# Editing a minibinder against a Matrin-type domain-containing protein

The target is a Matrin-type domain-containing protein from Enterobacterales.

Target sequence: MALKRDKHDAVFSELVRERTNWCCDYCGNYFHHDHGNLHCSHFKSRRYKATRYHPFNAFAHCAGCHRKLGEDPYEFTIHANITYGEMTIDRVAHLAAVPIRLKPWQMDEIYQHMKTERKRLRELRAGGNIWRIEFTLPDWYQEGITYRMGEAA

Starting minibinder: MTEFEELFQEVFRELQKEEEIEPLKGPLAPEFYFKARNFLLRVYVENGGKISREEMMKLMREEYEKFIR

The two are predicted to dock like this:
Amino acid sequence: MALKRDKHDAVFSELVRERTNWCCDYCGNYFHHDHGNLHCSHFKSRRYKATRYHPFNAFAHCAGCHRKLGEDPYEFTIHANITYGEMTIDRVAHLAAVPIRLKPWQMDEIYQHMKTERKRLRELRAGGNIWRIEFTLPDWYQEGITYRMGEAA
Amino acid sequence: MTEFEELFQEVFRELQKEEEIEPLKGPLAPEFYFKARNFLLRVYVENGGKISREEMMKLMREEYEKFIR
């Protein structure tokens, strides 16, 4: 059975796909008129809560590329390293292995932050921005990964 | 914003303004933008995190010519 999706997953998926203006991160094809065929693809599984909503653990992949990269973990790793850099992807992989508990107010803060980012991206697109538009999560969520990497070094 | 992204966007805007690639406006622009970006990012990474402005402009024009054919 697939992992249960909730409102956090829905907004996160929208952000990941809007980040690339509904283009696939791998092949570049445009899917604005075919939203169901552009997926939010995770490098480290959604089951790992520390990276489930991490912007650098996710990609917009069309259905074909999503299947291809899911069947070829070596190629997916190359793609991820090119996209975000080896240091960043290594940090994401390390963080994914560390269990965390997110309290209800932390989950709500994540959700509200993502909704604010969604509004910002939508406004930029309405204003004519066609570029890649990065989004963030709360600093304590994203900085936790950066902080842990600094301690390990 | 990364050094790659800053340079890429600067070069892309120059190409648009020079009107050498007129079809970049409208619905086709996102697809070309991201296809060119994906290609040039790979070149950048494979070259050890380096690409000159002149090389990026040259490669972007070449990718555009392929895109419109």

All structures and changes in binding described here come from computation, not measurement.

## The binder's two contacting helices

The first trial is F34W, in the binder's helix 2, where the phenylalanine lies against the target's T20, C23, W131 and R132. The edit is predicted to be very harmful, and the binder no longer finds a reliable placement. Tryptophan's larger ring is probably more than this site can hold.

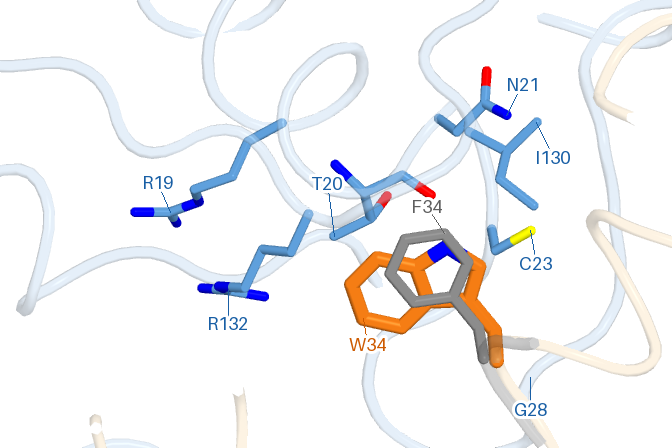
F34W near the target's T20, C23 and R132, with the old side chain gray, the new one orange and target residues blue. In every panel, a dashed line is a polar contact in that particular model; the text counts only contacts that most of the models share.

K17E reverses the charge of a helix 1 lysine that has no lasting contact with the target. This variant is predicted to bind more tightly and becomes the best design so far. The glutamate makes no lasting contact either, so any explanation is indirect, perhaps a shift in overall charge.

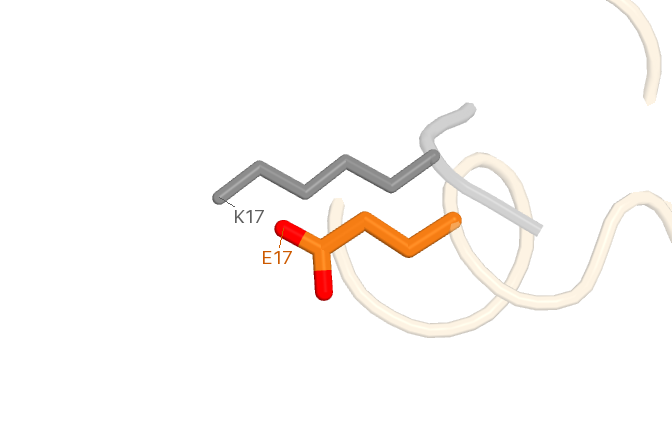
K17E, with no target residue close enough to be drawn.

With E17 in place, the next trial is Q9H/P30Y/K35D. The binder's Q9 rests on the target's W131 and its P30 on the target's N21 and Y30, while its K35 lies along the target's G28 and hydrogen-bonds to N29. The combination is predicted to bind far more weakly, with no dependable docking. Tyrosine may crowd the loop, and aspartate may be too short to replace lysine, but neither effect is isolated.

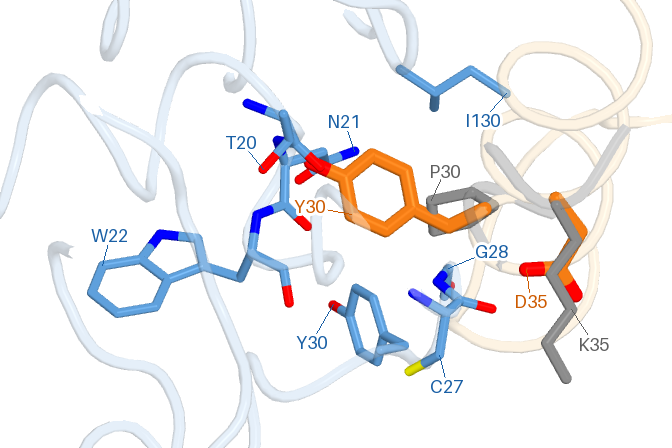
P30Y and K35D laid onto the earlier design's pose, near the target's N21, G28 and Y30.

In R13K/A29M/L41F, the original arginine grazes the target's W131, the alanine grazes its I130, and the leucine sits against its I82. Together the edits are predicted to do great harm, leaving the binder's position uncertain. Added bulk at 29 or 41 could be holding helix 2 off the surface.

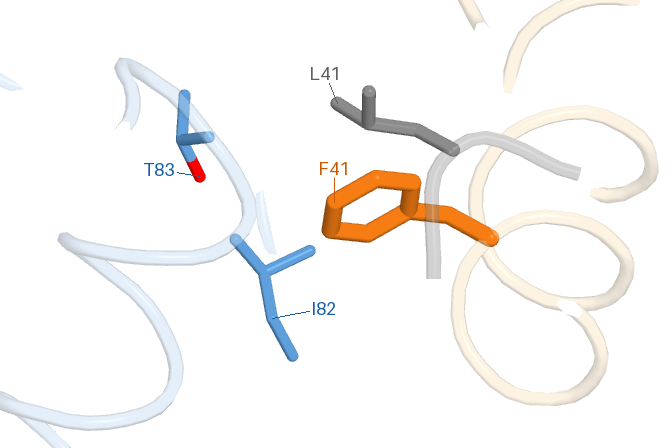
L41F beside the target's I82 and T83.

R13G/E31L/V45A changes the same arginine, a glutamate lying against the target's N29 and Y30, and a valine touching its I82. Much weaker binding is predicted, and no convincing complex forms. Glycine can loosen a helix, leucine removes a polar group, and alanine offers less hydrophobic surface. Any of these could contribute.

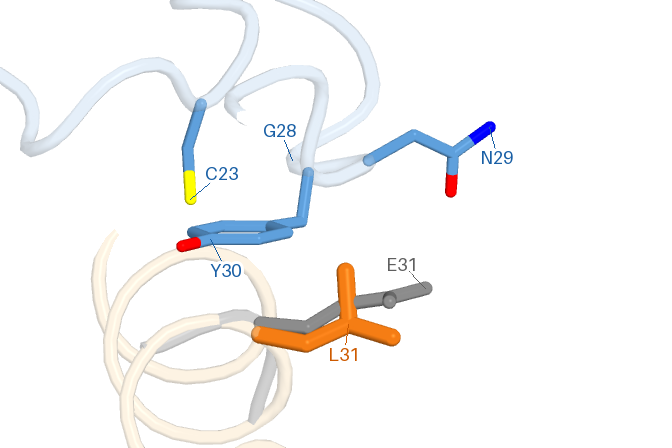
E31L laid onto the earlier design's pose, near the target's N29 and Y30.

## Beside the target's W131 and R132

Y33F removes only the hydroxyl from a binder tyrosine that leans on the target's W131. It is predicted to be very harmful. The phenylalanine still meets W131, so the contacts do not explain the loss, although the result suggests that the hydroxyl matters in its own right.

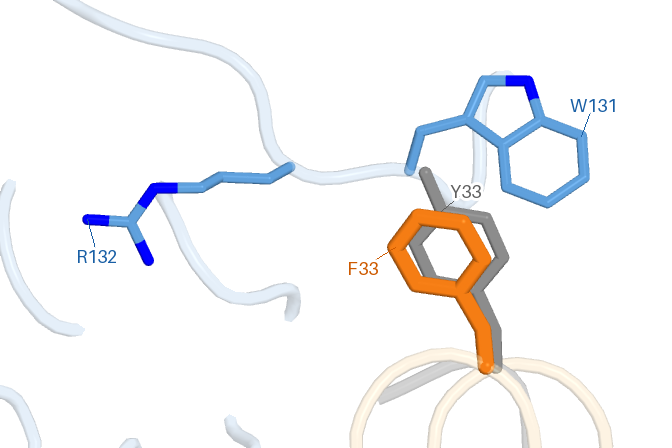
Y33F next to the target's W131 and R132.

E5Q neutralizes a helix 1 glutamate that just brushes the target's R132. The variant is predicted to bind far more weakly. Glutamine keeps no regular contact with the target. A lost attraction to the arginine is plausible, though so faint a contact hardly accounts for so large an effect.

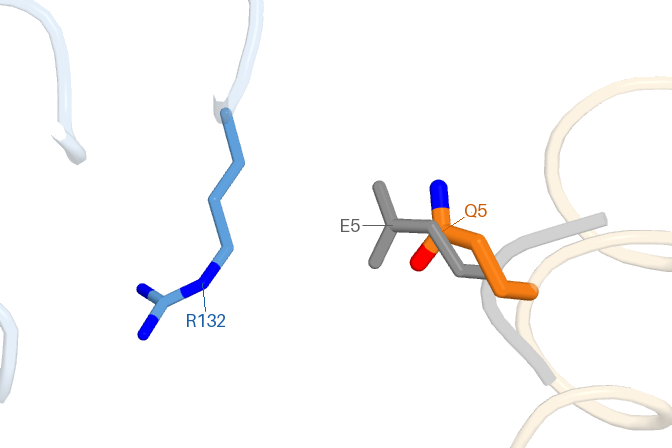
E5Q near the target's R132.

## Facing the target's loops

P30A replaces the proline near the start of helix 2 that touches the target's N21 and Y30. The edit is predicted to be harmful. Alanine keeps Y30 but loses N21, and a new salt bridge between the binder's R42 and the target's E75 does not compensate. The smaller side chain probably leaves this patch underfilled.

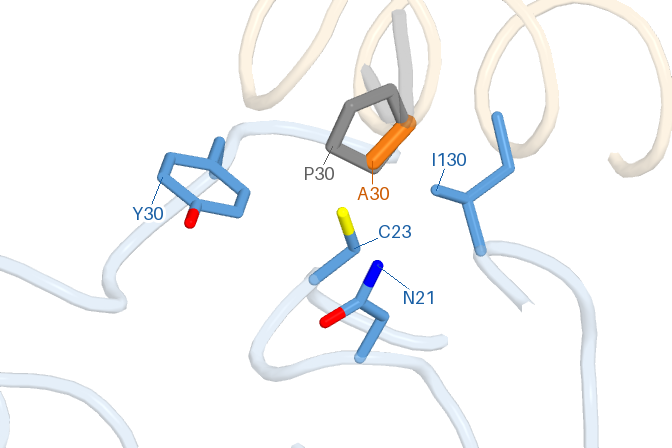
P30A among the target's N21, C23, Y30 and I130.

E5P/R13K/F34M alters the light contacts with the target's R132 and W131, along with the ring that, in the best design so far, touches its T20, N21, C23, W131 and R132. Weaker binding is predicted. The binder's K13 settles against W131, but P5 has no stable partner, M34 reaches only the target's T20, C23 and G28, and the binder's P30 loses N21. Either the altered packing or the loss of the acid at position 5 could be responsible.

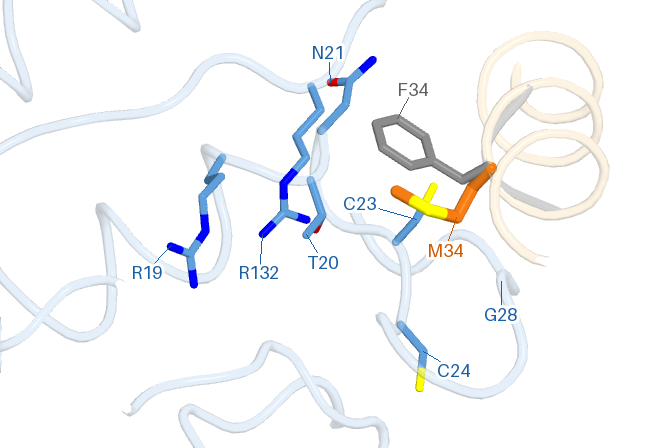
F34M near the target's T20, C23, G28 and R132.

F34L/K35F/V45I changes that ring again, together with the lysine bonded to the target's N29 and the valine on its I82. The set is predicted to be very harmful, and the model cannot place the binder with confidence. Phenylalanine cannot make the lysine's hydrogen bond, which is one possible cause among the simultaneous changes.

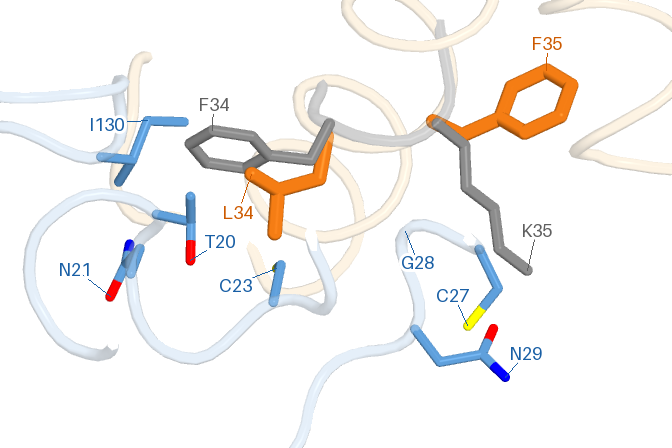
F34L and K35F laid onto the earlier design's pose, near the target's C23, G28 and N29.

F34G removes the side chain that spans the target's loops from T20 to R132. This design is predicted to bind much more weakly. Glycine only skims the target's C23 and G28. The binder's P30 loses the target's N21, and its E31 and K35 lose their packing against N29. New hydrogen bonds, from the binder's Y33 and N38 to the target backbone at R132 and Y26 respectively, do not make up for this. Glycine probably offers the loop too little while making the helix more flexible.

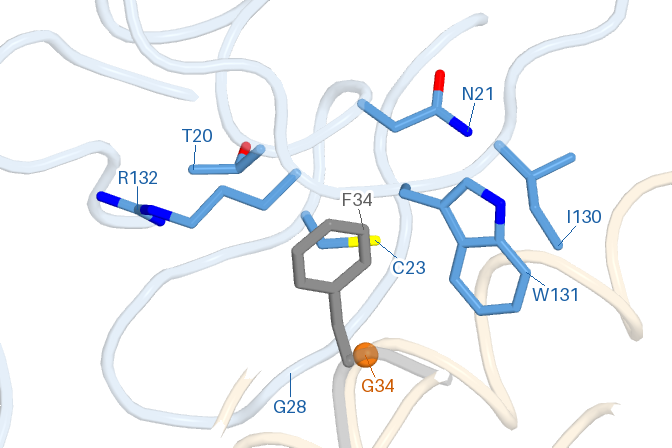
F34G near the target's C23, G28, W131 and R132.

A29V enlarges the binder alanine at the edge of the target's I130. It is predicted to be harmful. Valine does make fuller contact with I130, the binder's K35 gains a hydrogen bond to the backbone of the target's C27, and its R42 pairs with the target's E75. However, the binder's P30 again loses N21, suggesting that extra bulk here nudges the helix out of its seat.

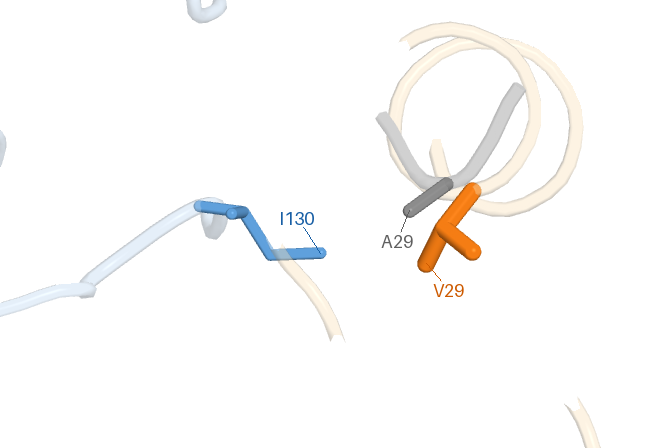
A29V beside the target's I130.

N38I replaces an asparagine that hydrogen-bonds to the backbone of the target's D25. The edit is predicted to be helpful, and this becomes the best design so far. Isoleucine lies against the target's D25 and Y26. Covering this turn with a nonpolar side chain is apparently worth more than the hydrogen bond, with which water may compete.

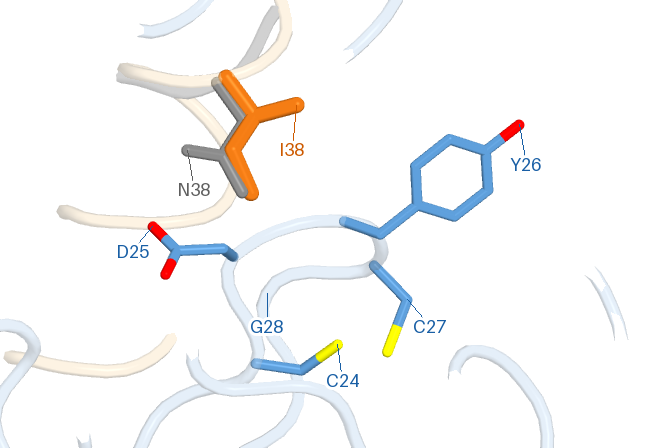
N38I by the target's D25, Y26 and C27.

E5D/P30I/F34S is made on the design carrying E17 and I38. Here the binder's E5 has no persistent contact, its P30 touches the target's N21 and Y30, and its F34 meets the target's T20, C23, W131 and R132. The variant is predicted to bind more tightly and takes over as the best design so far.

Aspartate keeps the negative charge, still without a partner. Isoleucine retains the target's N21 and Y30 and adds I130. Serine sits against the target's C23 and G28 and hydrogen-bonds to the G28 backbone. The binder's E31 and Y33 also gain hydrogen bonds, to the target backbone at Y30 and R132 respectively. Serine may let the helix sit closer while supplying a bond that glycine could not, with isoleucine filling space nearby. No edit can be credited alone.

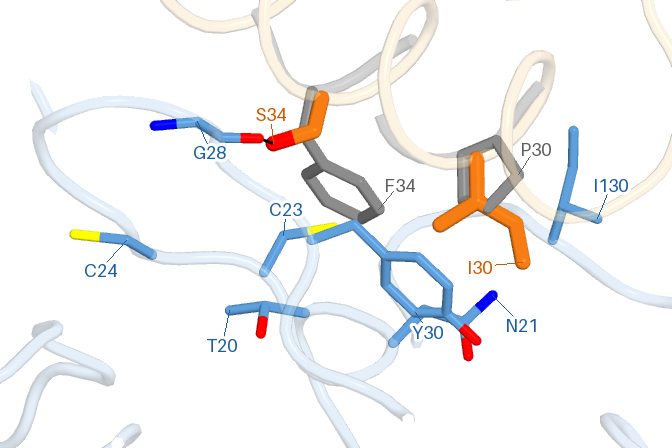
F34S and P30I near the target's N21, C23, G28, Y30 and I130.

## Outlying positions and the target's I82

With those edits carried forward, Q16M replaces a helix 1 glutamine that has no regular target contact. It is predicted to be harmless but no improvement, and is not kept. Methionine also stays clear of the target, which probably explains the indifference.

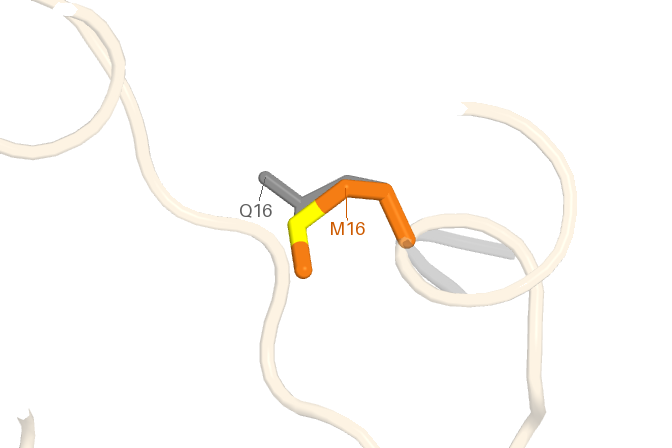
Q16M, with no target residue near enough to be shown.

E6R reverses the charge of another helix 1 residue without a stable target partner. Predicted binding is about the same, so the glutamate stays. Arginine finds no partner either, which cautions against reading the K17E result as a general preference for negative charge.

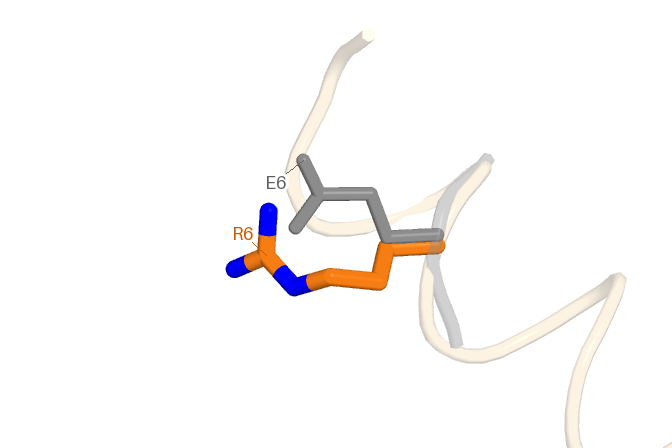
E6R, with no target residue within drawing range.

F39Y adds a hydroxyl to a helix 2 ring that does not consistently touch the target. The edit is predicted to be neutral and is left out. The tyrosine likewise stays off the target, so its hydroxyl presumably has nothing there to engage.

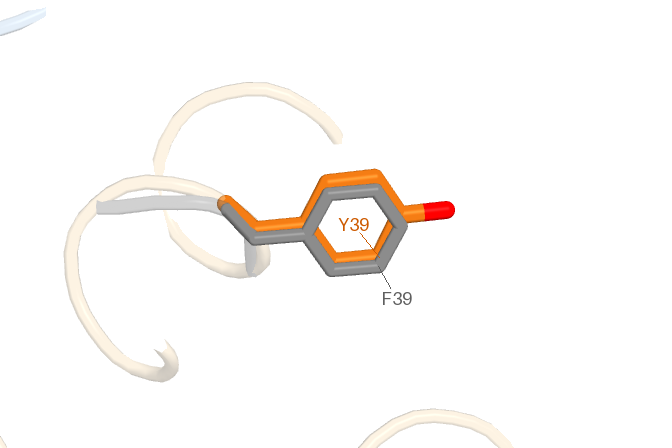
F39Y, with no target residue close enough to appear.

V45L lengthens the binder side chain resting on the target's I82. The variant is predicted to bind more weakly. Leucine still touches I82, so the contacts give no clear reason, though valine's compact shape may simply fit better.

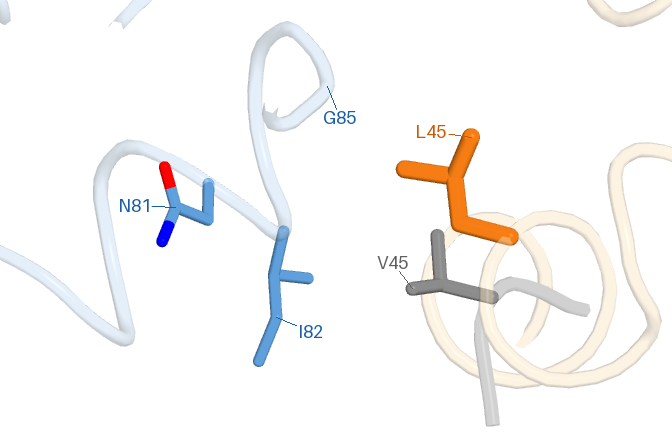
V45L near the target's N81, I82 and G85.

## The whole interface

The best design overall carries E5D/K17E/P30I/F34S/N38I. It is predicted to bind far more tightly than the starting design, and its interface is modelled with confidence.

Final sequence: MTEFDELFQEVFRELQEEEEIEPLKGPLAIEFYSKARIFLLRVYVENGGKISREEMMKLMREEYEKFIR

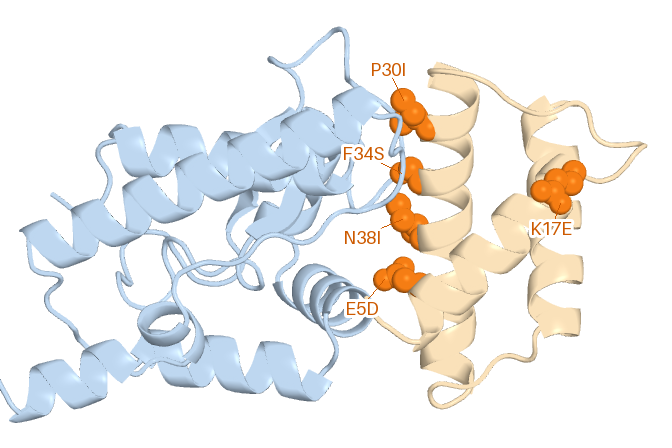
The final complex, with the target pale blue, the binder pale orange and the side chains that differ from the start as orange spheres.

The predictions favor a binder that lays helix 2 across the target's loop from N21 to Y30. They favor isoleucine at 38 against the target's D25 and, as a pair, isoleucine at 30 and serine at 34, the latter bonded to the target's G28 backbone. The binder's E31 and K35 supply polar contacts to the target's Y30 and N29, although neither was edited alone.

The target's W131 is covered by the binder's Q9, F12, R13 and Y33, and position 33 favors tyrosine, with its hydroxyl intact. Farther along, the binder's L41, R42 and V45 gather around the target's I82, with valine preferred to leucine at 45. The predictions also favor acidic residues at binder positions 5 and 17, for reasons the contacts leave unclear, while 6, 16 and 39 tolerate the edits tried.

The predictions argue against tryptophan or glycine at binder position 34, shrinking 30 to alanine, and adding bulk at 29. Several variants gain hydrogen bonds or a salt bridge and are still predicted to bind more weakly, so a new contact seems useful only if helix 2 stays well seated on the loop.